# Antibody Fv design against a Planococcaceae NAD(P)-binding domain-containing protein

Target sequence: MTKKQMGVIGLGVMGMNLALNIESKGYSVAVYDYWTDRTDEFSNKEAKDKNIHGTYSIEDLVDSLEVPRKILLMVKAGETTDTVIQSLVPHLQQ

Starting Fv, numbered sequentially along each chain: VH: QVQLQQWGAGLLKPSETLSLTCGVYGESIGLSAWSWVRQPPGKRLEWIGEIELLGLTKYHPSLKSRVTISLDMSKNQFSLNLTSVTAADTAVYFCARLKEFRKNKNAPWGQGTLVTVSS VL: DIQMTQSPSFVSASVGDRVTITCRASQGISKFLAWYQQKPGKAPKLVIYAASNLQSGVPSRFSGSGSGTEFTLTISSLQPEDFATYYCQHYYSPISFGQGTKLEIK

All structures and binding effects here are computed, not measured, and could be wrong.

## CDR-H3 and the light-chain loops

The first trial combines heavy-chain R to K at position 102 with light-chain F to M at position 32. The variant is predicted to perform far worse than the parent sequence, here the starting Fv. In the parent, heavy-chain R102 forms salt bridges with target D60 and D63, while light-chain F32 rests against target T36, D40 and Y56. The variant has no reliable pose, so its contacts are unknown and neither edit can be singled out.

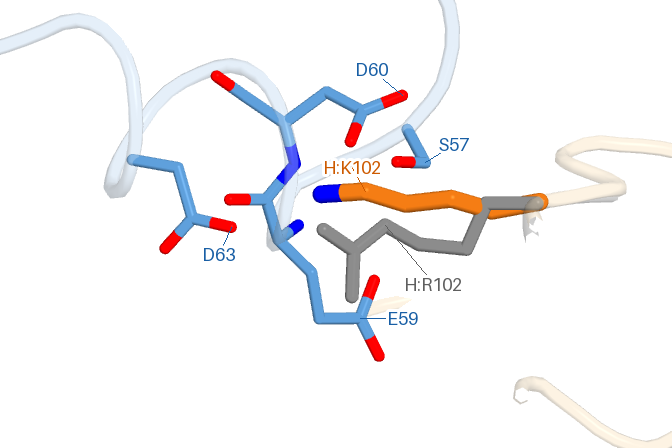
Heavy-chain R to K at position 102, overlaid on the earlier pose, with the old side chain gray, the new one orange and target S57, E59, D60 and D63 blue. Only one of the repeated predictions is pictured each time, with dashes for its possible hydrogen bonds; the text follows the consensus of the predictions, so the two can differ.

With light-chain Y to S at position 92, the predicted verdict for binding is severe impairment. Light-chain Y92 lies against target D37 and D40, hydrogen bonding to D40 and, backbone to backbone, to D37. The serine variant cannot be placed with confidence. Serine keeps a hydroxyl but has neither the reach nor the surface of the ring, which suggests that bulk matters here.

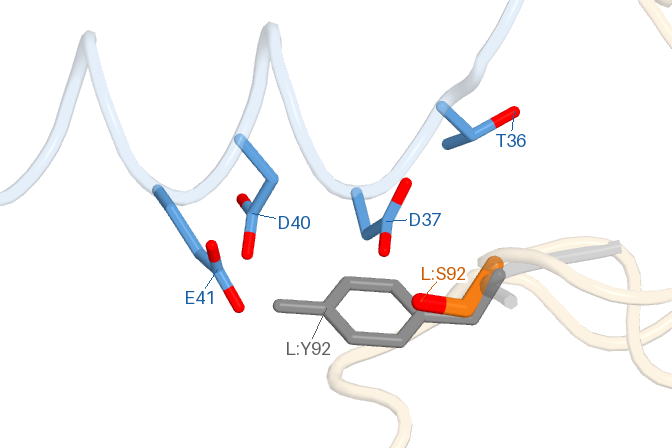
Light-chain Y to S at position 92, overlaid on the earlier pose beside target T36, D37, D40 and E41.

Heavy-chain R to K at position 102, now paired with light-chain Y to F at position 92, is expected to impair binding greatly. Again no dependable pose emerges. Phenylalanine gives up only a hydroxyl, while lysine gives up the broad guanidinium group suited to spanning target D60 and D63. Suspicion falls on the lysine, which is shared with the first trial, though it is not tested alone.

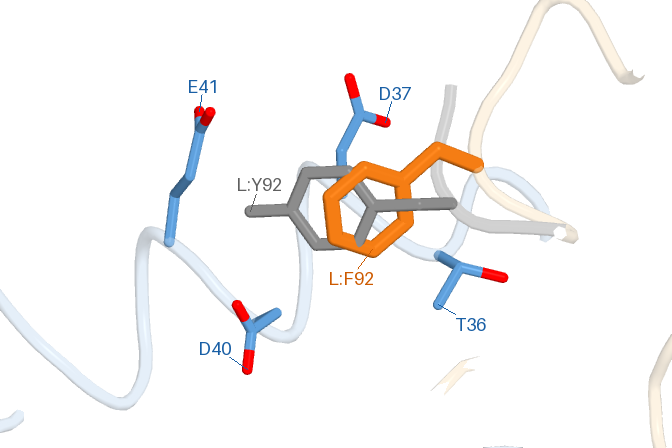
Light-chain Y to F at position 92, overlaid on the earlier pose near target T36, D37, D40 and E41.

## The loops around target Y34 and the nearby helices

A variant with heavy-chain L to I at position 53 and K to R at position 105 is predicted to perform worse than the parent sequence. Heavy-chain I53 keeps the contact with target Y34 and adds V84. Heavy-chain R105 retains the salt bridge to target E59 but no longer packs against it, and light-chain S93 loses its hydrogen bond to target D37. These losses may outweigh the gain, but the edits cannot be separated.

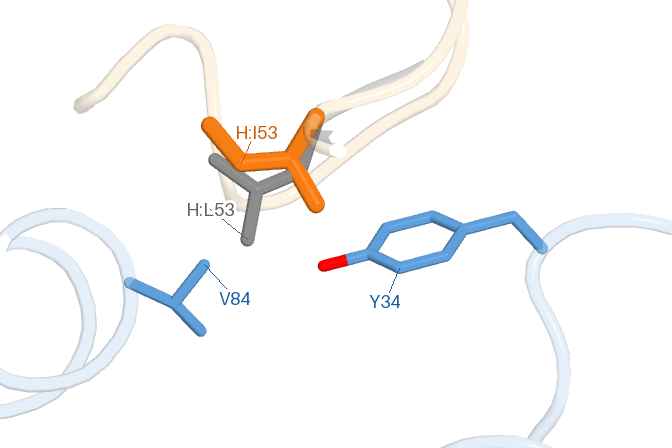
Heavy-chain L to I at position 53 near target Y34 and V84, with the old binder overlaid on the new pose.

If heavy-chain A to G at position 33 and E to D at position 100 are introduced, the computed verdict is improvement. Heavy-chain residue 33 only grazes target Y34, before and after. The shorter heavy-chain D100 still hydrogen bonds to target Y32 and touches S57.

The contacts around target Y34 rearrange: heavy-chain E50 gains a hydrogen bond to it and K99 packs against it, while G30 and L53 let go. Smaller side chains may let the ring settle differently, though neither edit can claim the credit. Both carry forward into the new parent sequence.

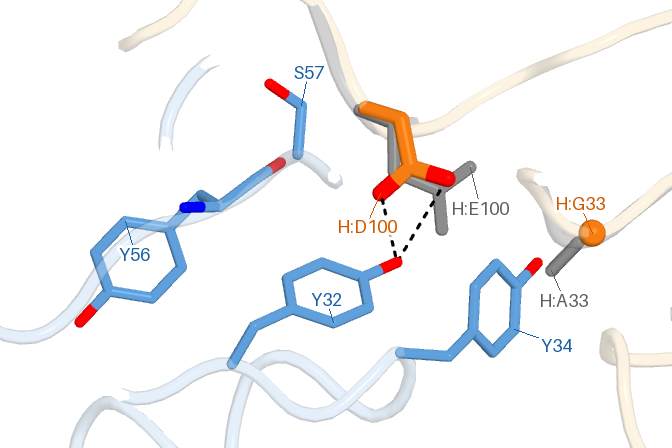
Heavy-chain A to G at position 33 and E to D at position 100 among target Y32, Y34, Y56 and S57, with the old binder overlaid on the new pose.

Heavy-chain L to I at position 31, with light-chain Y to F at position 92, is predicted to make little difference to binding. Heavy-chain I31 keeps target S87 and H91 and trades L88 for I58 and E59. Light-chain F92 loses the hydrogen bonds but still covers target D37 and D40, and adds T36. Set beside the serine result, this suggests that the ring matters more than the hydroxyl. The parent stays unchanged.

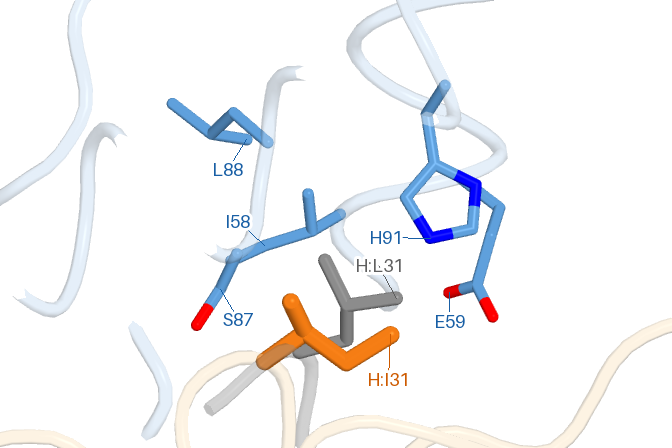
Heavy-chain L to I at position 31, shown with target I58, E59, S87, L88 and H91.

The variant with heavy-chain G to R at position 33 performs far worse than the parent sequence in the prediction. Arginine reaches the backbone of target Y34 and Y56 and makes new hydrogen bonds there. However, heavy-chain E50 loses its hydrogen bond to target Y34 and its contact with W35, and heavy-chain K99 comes off Y34. The large side chain appears to disrupt its neighbours at a cost its own bonds do not repay.

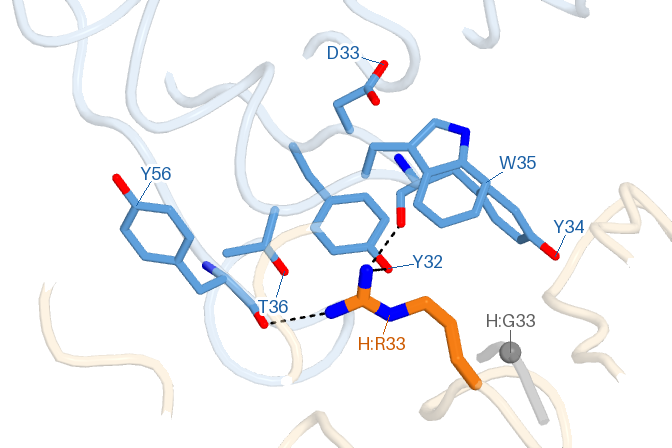
Heavy-chain G to R at position 33 beside target Y32, D33, Y34, W35, T36 and Y56.

For heavy-chain K to R at position 99, the predicted verdict is essentially no change. Lysine lies against target Y34; arginine does too, while also touching W35 and hydrogen bonding to T36. Either long, basic side chain seems to suit this aromatic patch, and the contacts do not explain why the additions bring no benefit. Lysine stays.

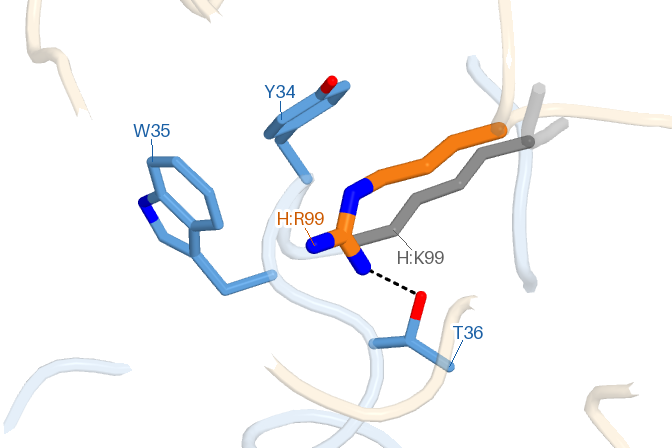
Heavy-chain K to R at position 99 with target Y34, W35 and T36.

Heavy-chain L to N at position 56 is expected to improve binding. Leucine sits against target K76, whereas asparagine leaves it and only brushes W35. Elsewhere, heavy-chain L31 picks up target I58 and heavy-chain L53 picks up target V84. A small polar residue may suit this edge of the interface better than a hydrophobic one beside a charged lysine, though asparagine makes no new bond to the target. The edit joins the parent sequence.

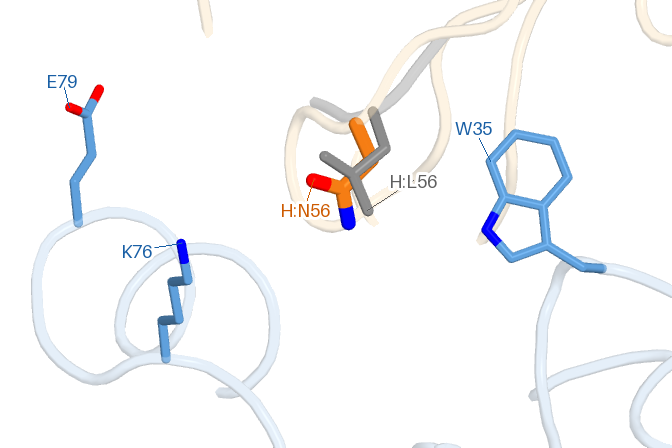
Heavy-chain L to N at position 56 near target W35, K76 and E79.

With heavy-chain E to D at position 50, the variant is predicted to perform better than the parent sequence. Both acids hydrogen bond to target Y34 and pack against Y34 and W35. The differences lie elsewhere, notably at heavy-chain K99, which gains hydrogen bonds to the target's Y34 backbone and T36. The shorter acid plausibly does the same job while letting this target loop sit more snugly. This edit is also kept.

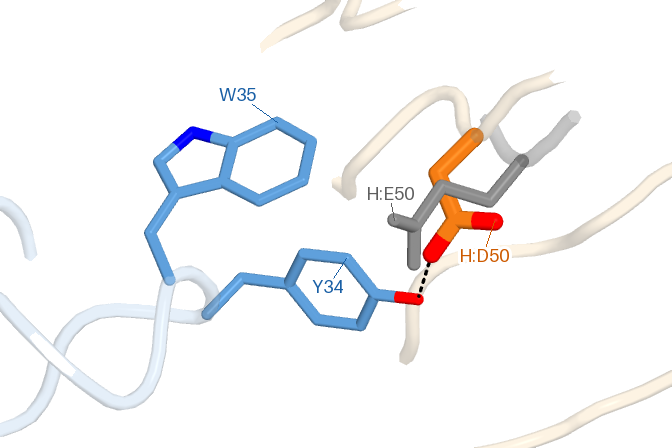
Heavy-chain E to D at position 50 beside target Y34 and W35.

If heavy-chain G to N at position 30 and L to I at position 31 are introduced, the modelled verdict is little or no change. Heavy-chain N30, like the glycine, merely skims target V84 and S87, now also T83. Heavy-chain I31 meets the same target S87, L88 and H91 as leucine. This helical surface seems to accept either aliphatic shape, and neither edit is adopted.

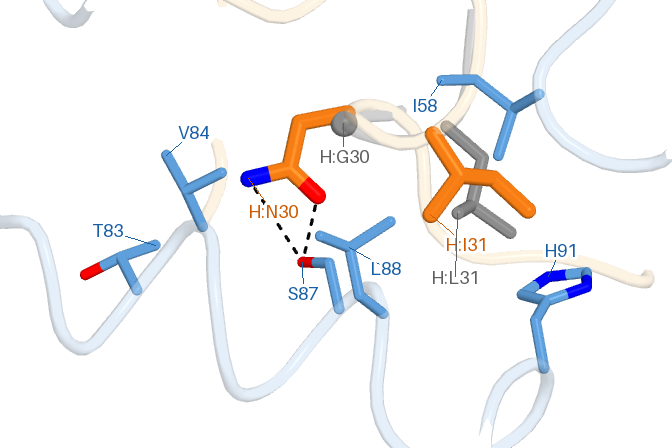
Heavy-chain G to N at position 30 and L to I at position 31, with target I58, T83, V84, S87, L88 and H91.

Heavy-chain D to Y at position 100 is predicted to impair binding severely. Tyrosine reproduces the aspartate's hydrogen bond to target Y32 and its packing on Y32, Y34 and S57. Yet heavy-chain K99 loses its bond to target T36, and heavy-chain S28 and K105 no longer pack against target S87 and E59, respectively. Extra bulk or the missing charge may unsettle the loops, but the contacts alone hardly account for so large a drop.

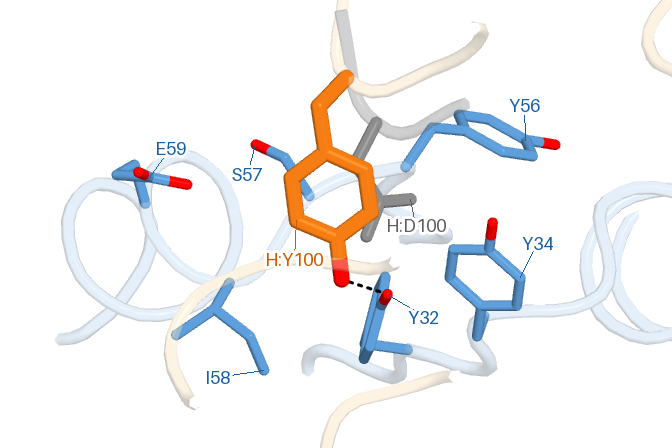
Heavy-chain D to Y at position 100 among target Y32, Y34, Y56, S57, I58 and E59.

## The loop at target W35 and T36

A variant carrying heavy-chain E to T at position 52 and light-chain S to Q at position 93 is computed to perform worse than the parent sequence. Heavy-chain T52 still touches target Y34 and W35. Light-chain Q93 reaches target W35 but drops serine's hydrogen bond to D37. Light-chain P94 also leaves target W35, and heavy-chain L54 leaves target V75. Either edit could be responsible.

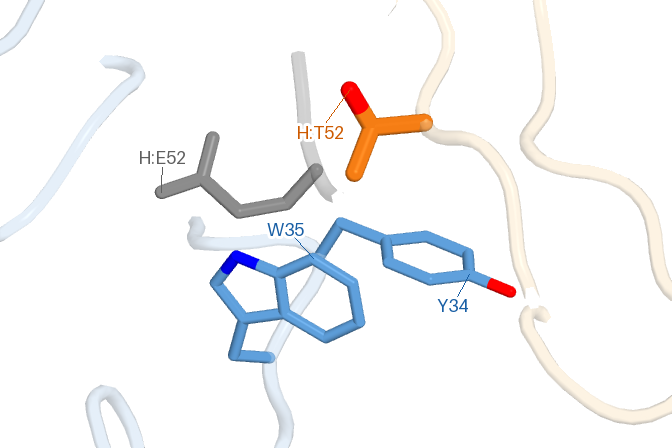
Heavy-chain E to T at position 52 next to target Y34 and W35.

With heavy-chain G to V at position 33 and D to E at position 50, the predicted verdict is impairment. Valine presses on target Y34 and W35, where glycine leaves space. The restored heavy-chain E50 touches only W35, with no hydrogen bond to Y34, and heavy-chain K99 stops packing on Y34. This resembles the disruption seen with arginine at position 33, but undoing the favorable aspartate may itself explain the decline.

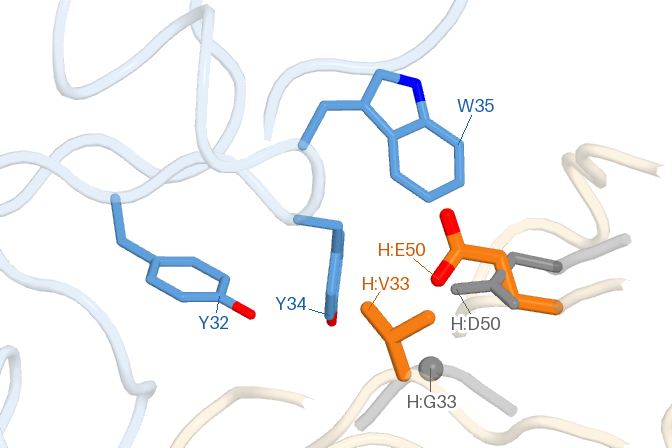
Heavy-chain G to V at position 33 and D to E at position 50, with target Y32, Y34 and W35.

Light-chain F to M at position 32, this time alone, is expected to impair binding. Methionine keeps target T36 and Y56 but loses D40, and the hydrogen bond from heavy-chain K99 to target T36 disappears. A flat, rigid ring probably covers this patch better than a flexible chain. The edit may therefore have contributed to the first trial's result.

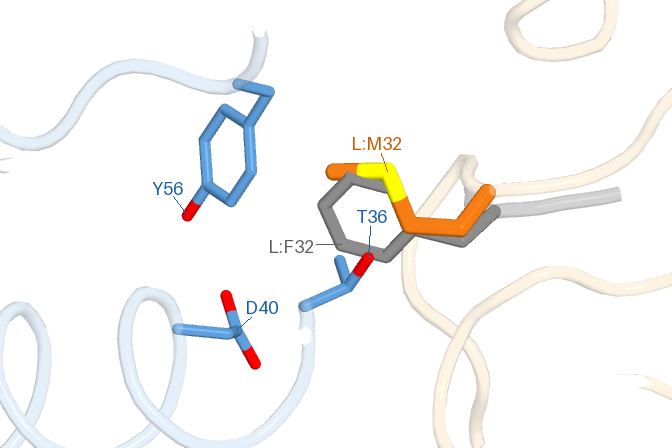
Light-chain F to M at position 32 beside target T36, D40 and Y56.

The variant with heavy-chain E to M at position 52 is predicted to perform worse than the parent sequence. Glutamate lies against both target Y34 and W35, while methionine holds only Y34. Heavy-chain L53 also loses target I58. Similar length is apparently not enough to replace the acid.

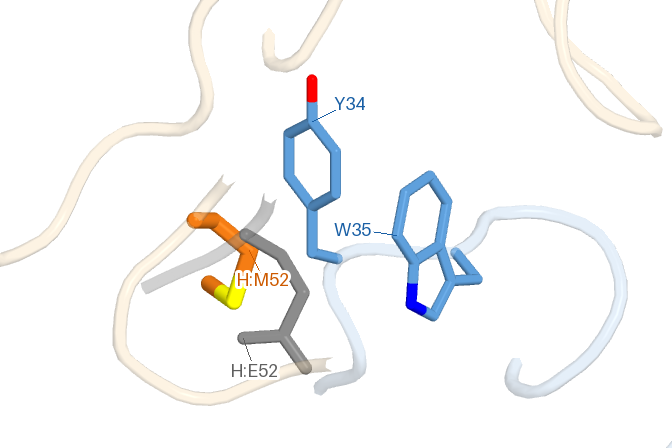
Heavy-chain E to M at position 52, shown with target Y34 and W35.

If heavy-chain E to L at position 52 is introduced, the computed verdict is impairment. Leucine retains both target Y34 and W35, but heavy-chain L53 again leaves target I58, and heavy-chain D100 stops packing on target Y32. Every replacement tried at position 52 removes the carboxylate, so its charge or polarity may matter, although glutamate shows no salt bridge or hydrogen bond to the target.

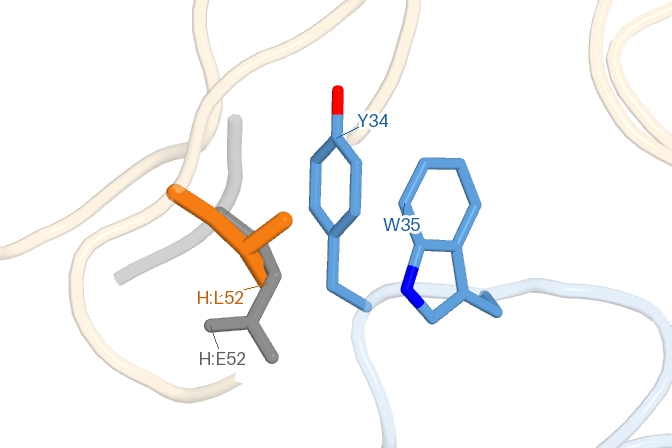
Heavy-chain E to L at position 52 against target Y34 and W35.

## The whole interface

The best design has four heavy-chain edits: A to G at position 33, E to D at position 50, L to N at position 56 and E to D at position 100. It is predicted to bind far better than the starting Fv, with a confidently modelled interface.

Final Fv: VH: QVQLQQWGAGLLKPSETLSLTCGVYGESIGLSGWSWVRQPPGKRLEWIGDIELLGNTKYHPSLKSRVTISLDMSKNQFSLNLTSVTAADTAVYFCARLKDFRKNKNAPWGQGTLVTVSS VL: DIQMTQSPSFVSASVGDRVTITCRASQGISKFLAWYQQKPGKAPKLVIYAASNLQSGVPSRFSGSGSGTEFTLTISSLQPEDFATYYCQHYYSPISFGQGTKLEIK

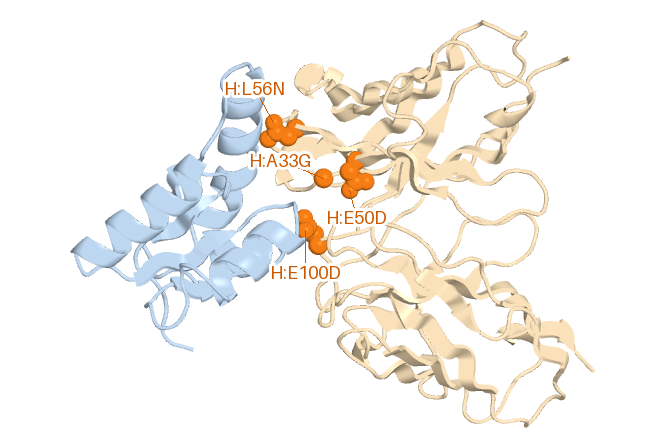
The final complex, with the target pale blue, the binder pale orange and side chains that differ from the start as orange spheres.

## What this target wants from a binder

The predictions favor a close, uncrowded fit around target Y32, Y34, W35 and T36. On the heavy chain, that means aspartate at position 50 to hydrogen bond to target Y34, glutamate at 52 against both rings, and a long basic residue at 99. Glycine at 33 and aspartate at 100 are favored as a pair, and asparagine is preferred to leucine at 56.

At target E59, D60 and D63, the modelled salt bridges come from heavy-chain R102 and K105, and both are best retained, though neither is edited alone. Around target D37 and D40, the predictions favor aromatic rings at light-chain positions 32 and 92, with light-chain S93 bonding to D37. Heavy-chain position 31 appears to take either leucine or isoleucine against target S87 and H91.

The predictions argue against bulk at heavy-chain positions 33 and 100, hydrophobic replacements for heavy-chain E52, and removal of either light-chain ring. Added contacts are a poor guide by themselves, since a larger side chain can reach more of the target while displacing the neighbours that hold Y34.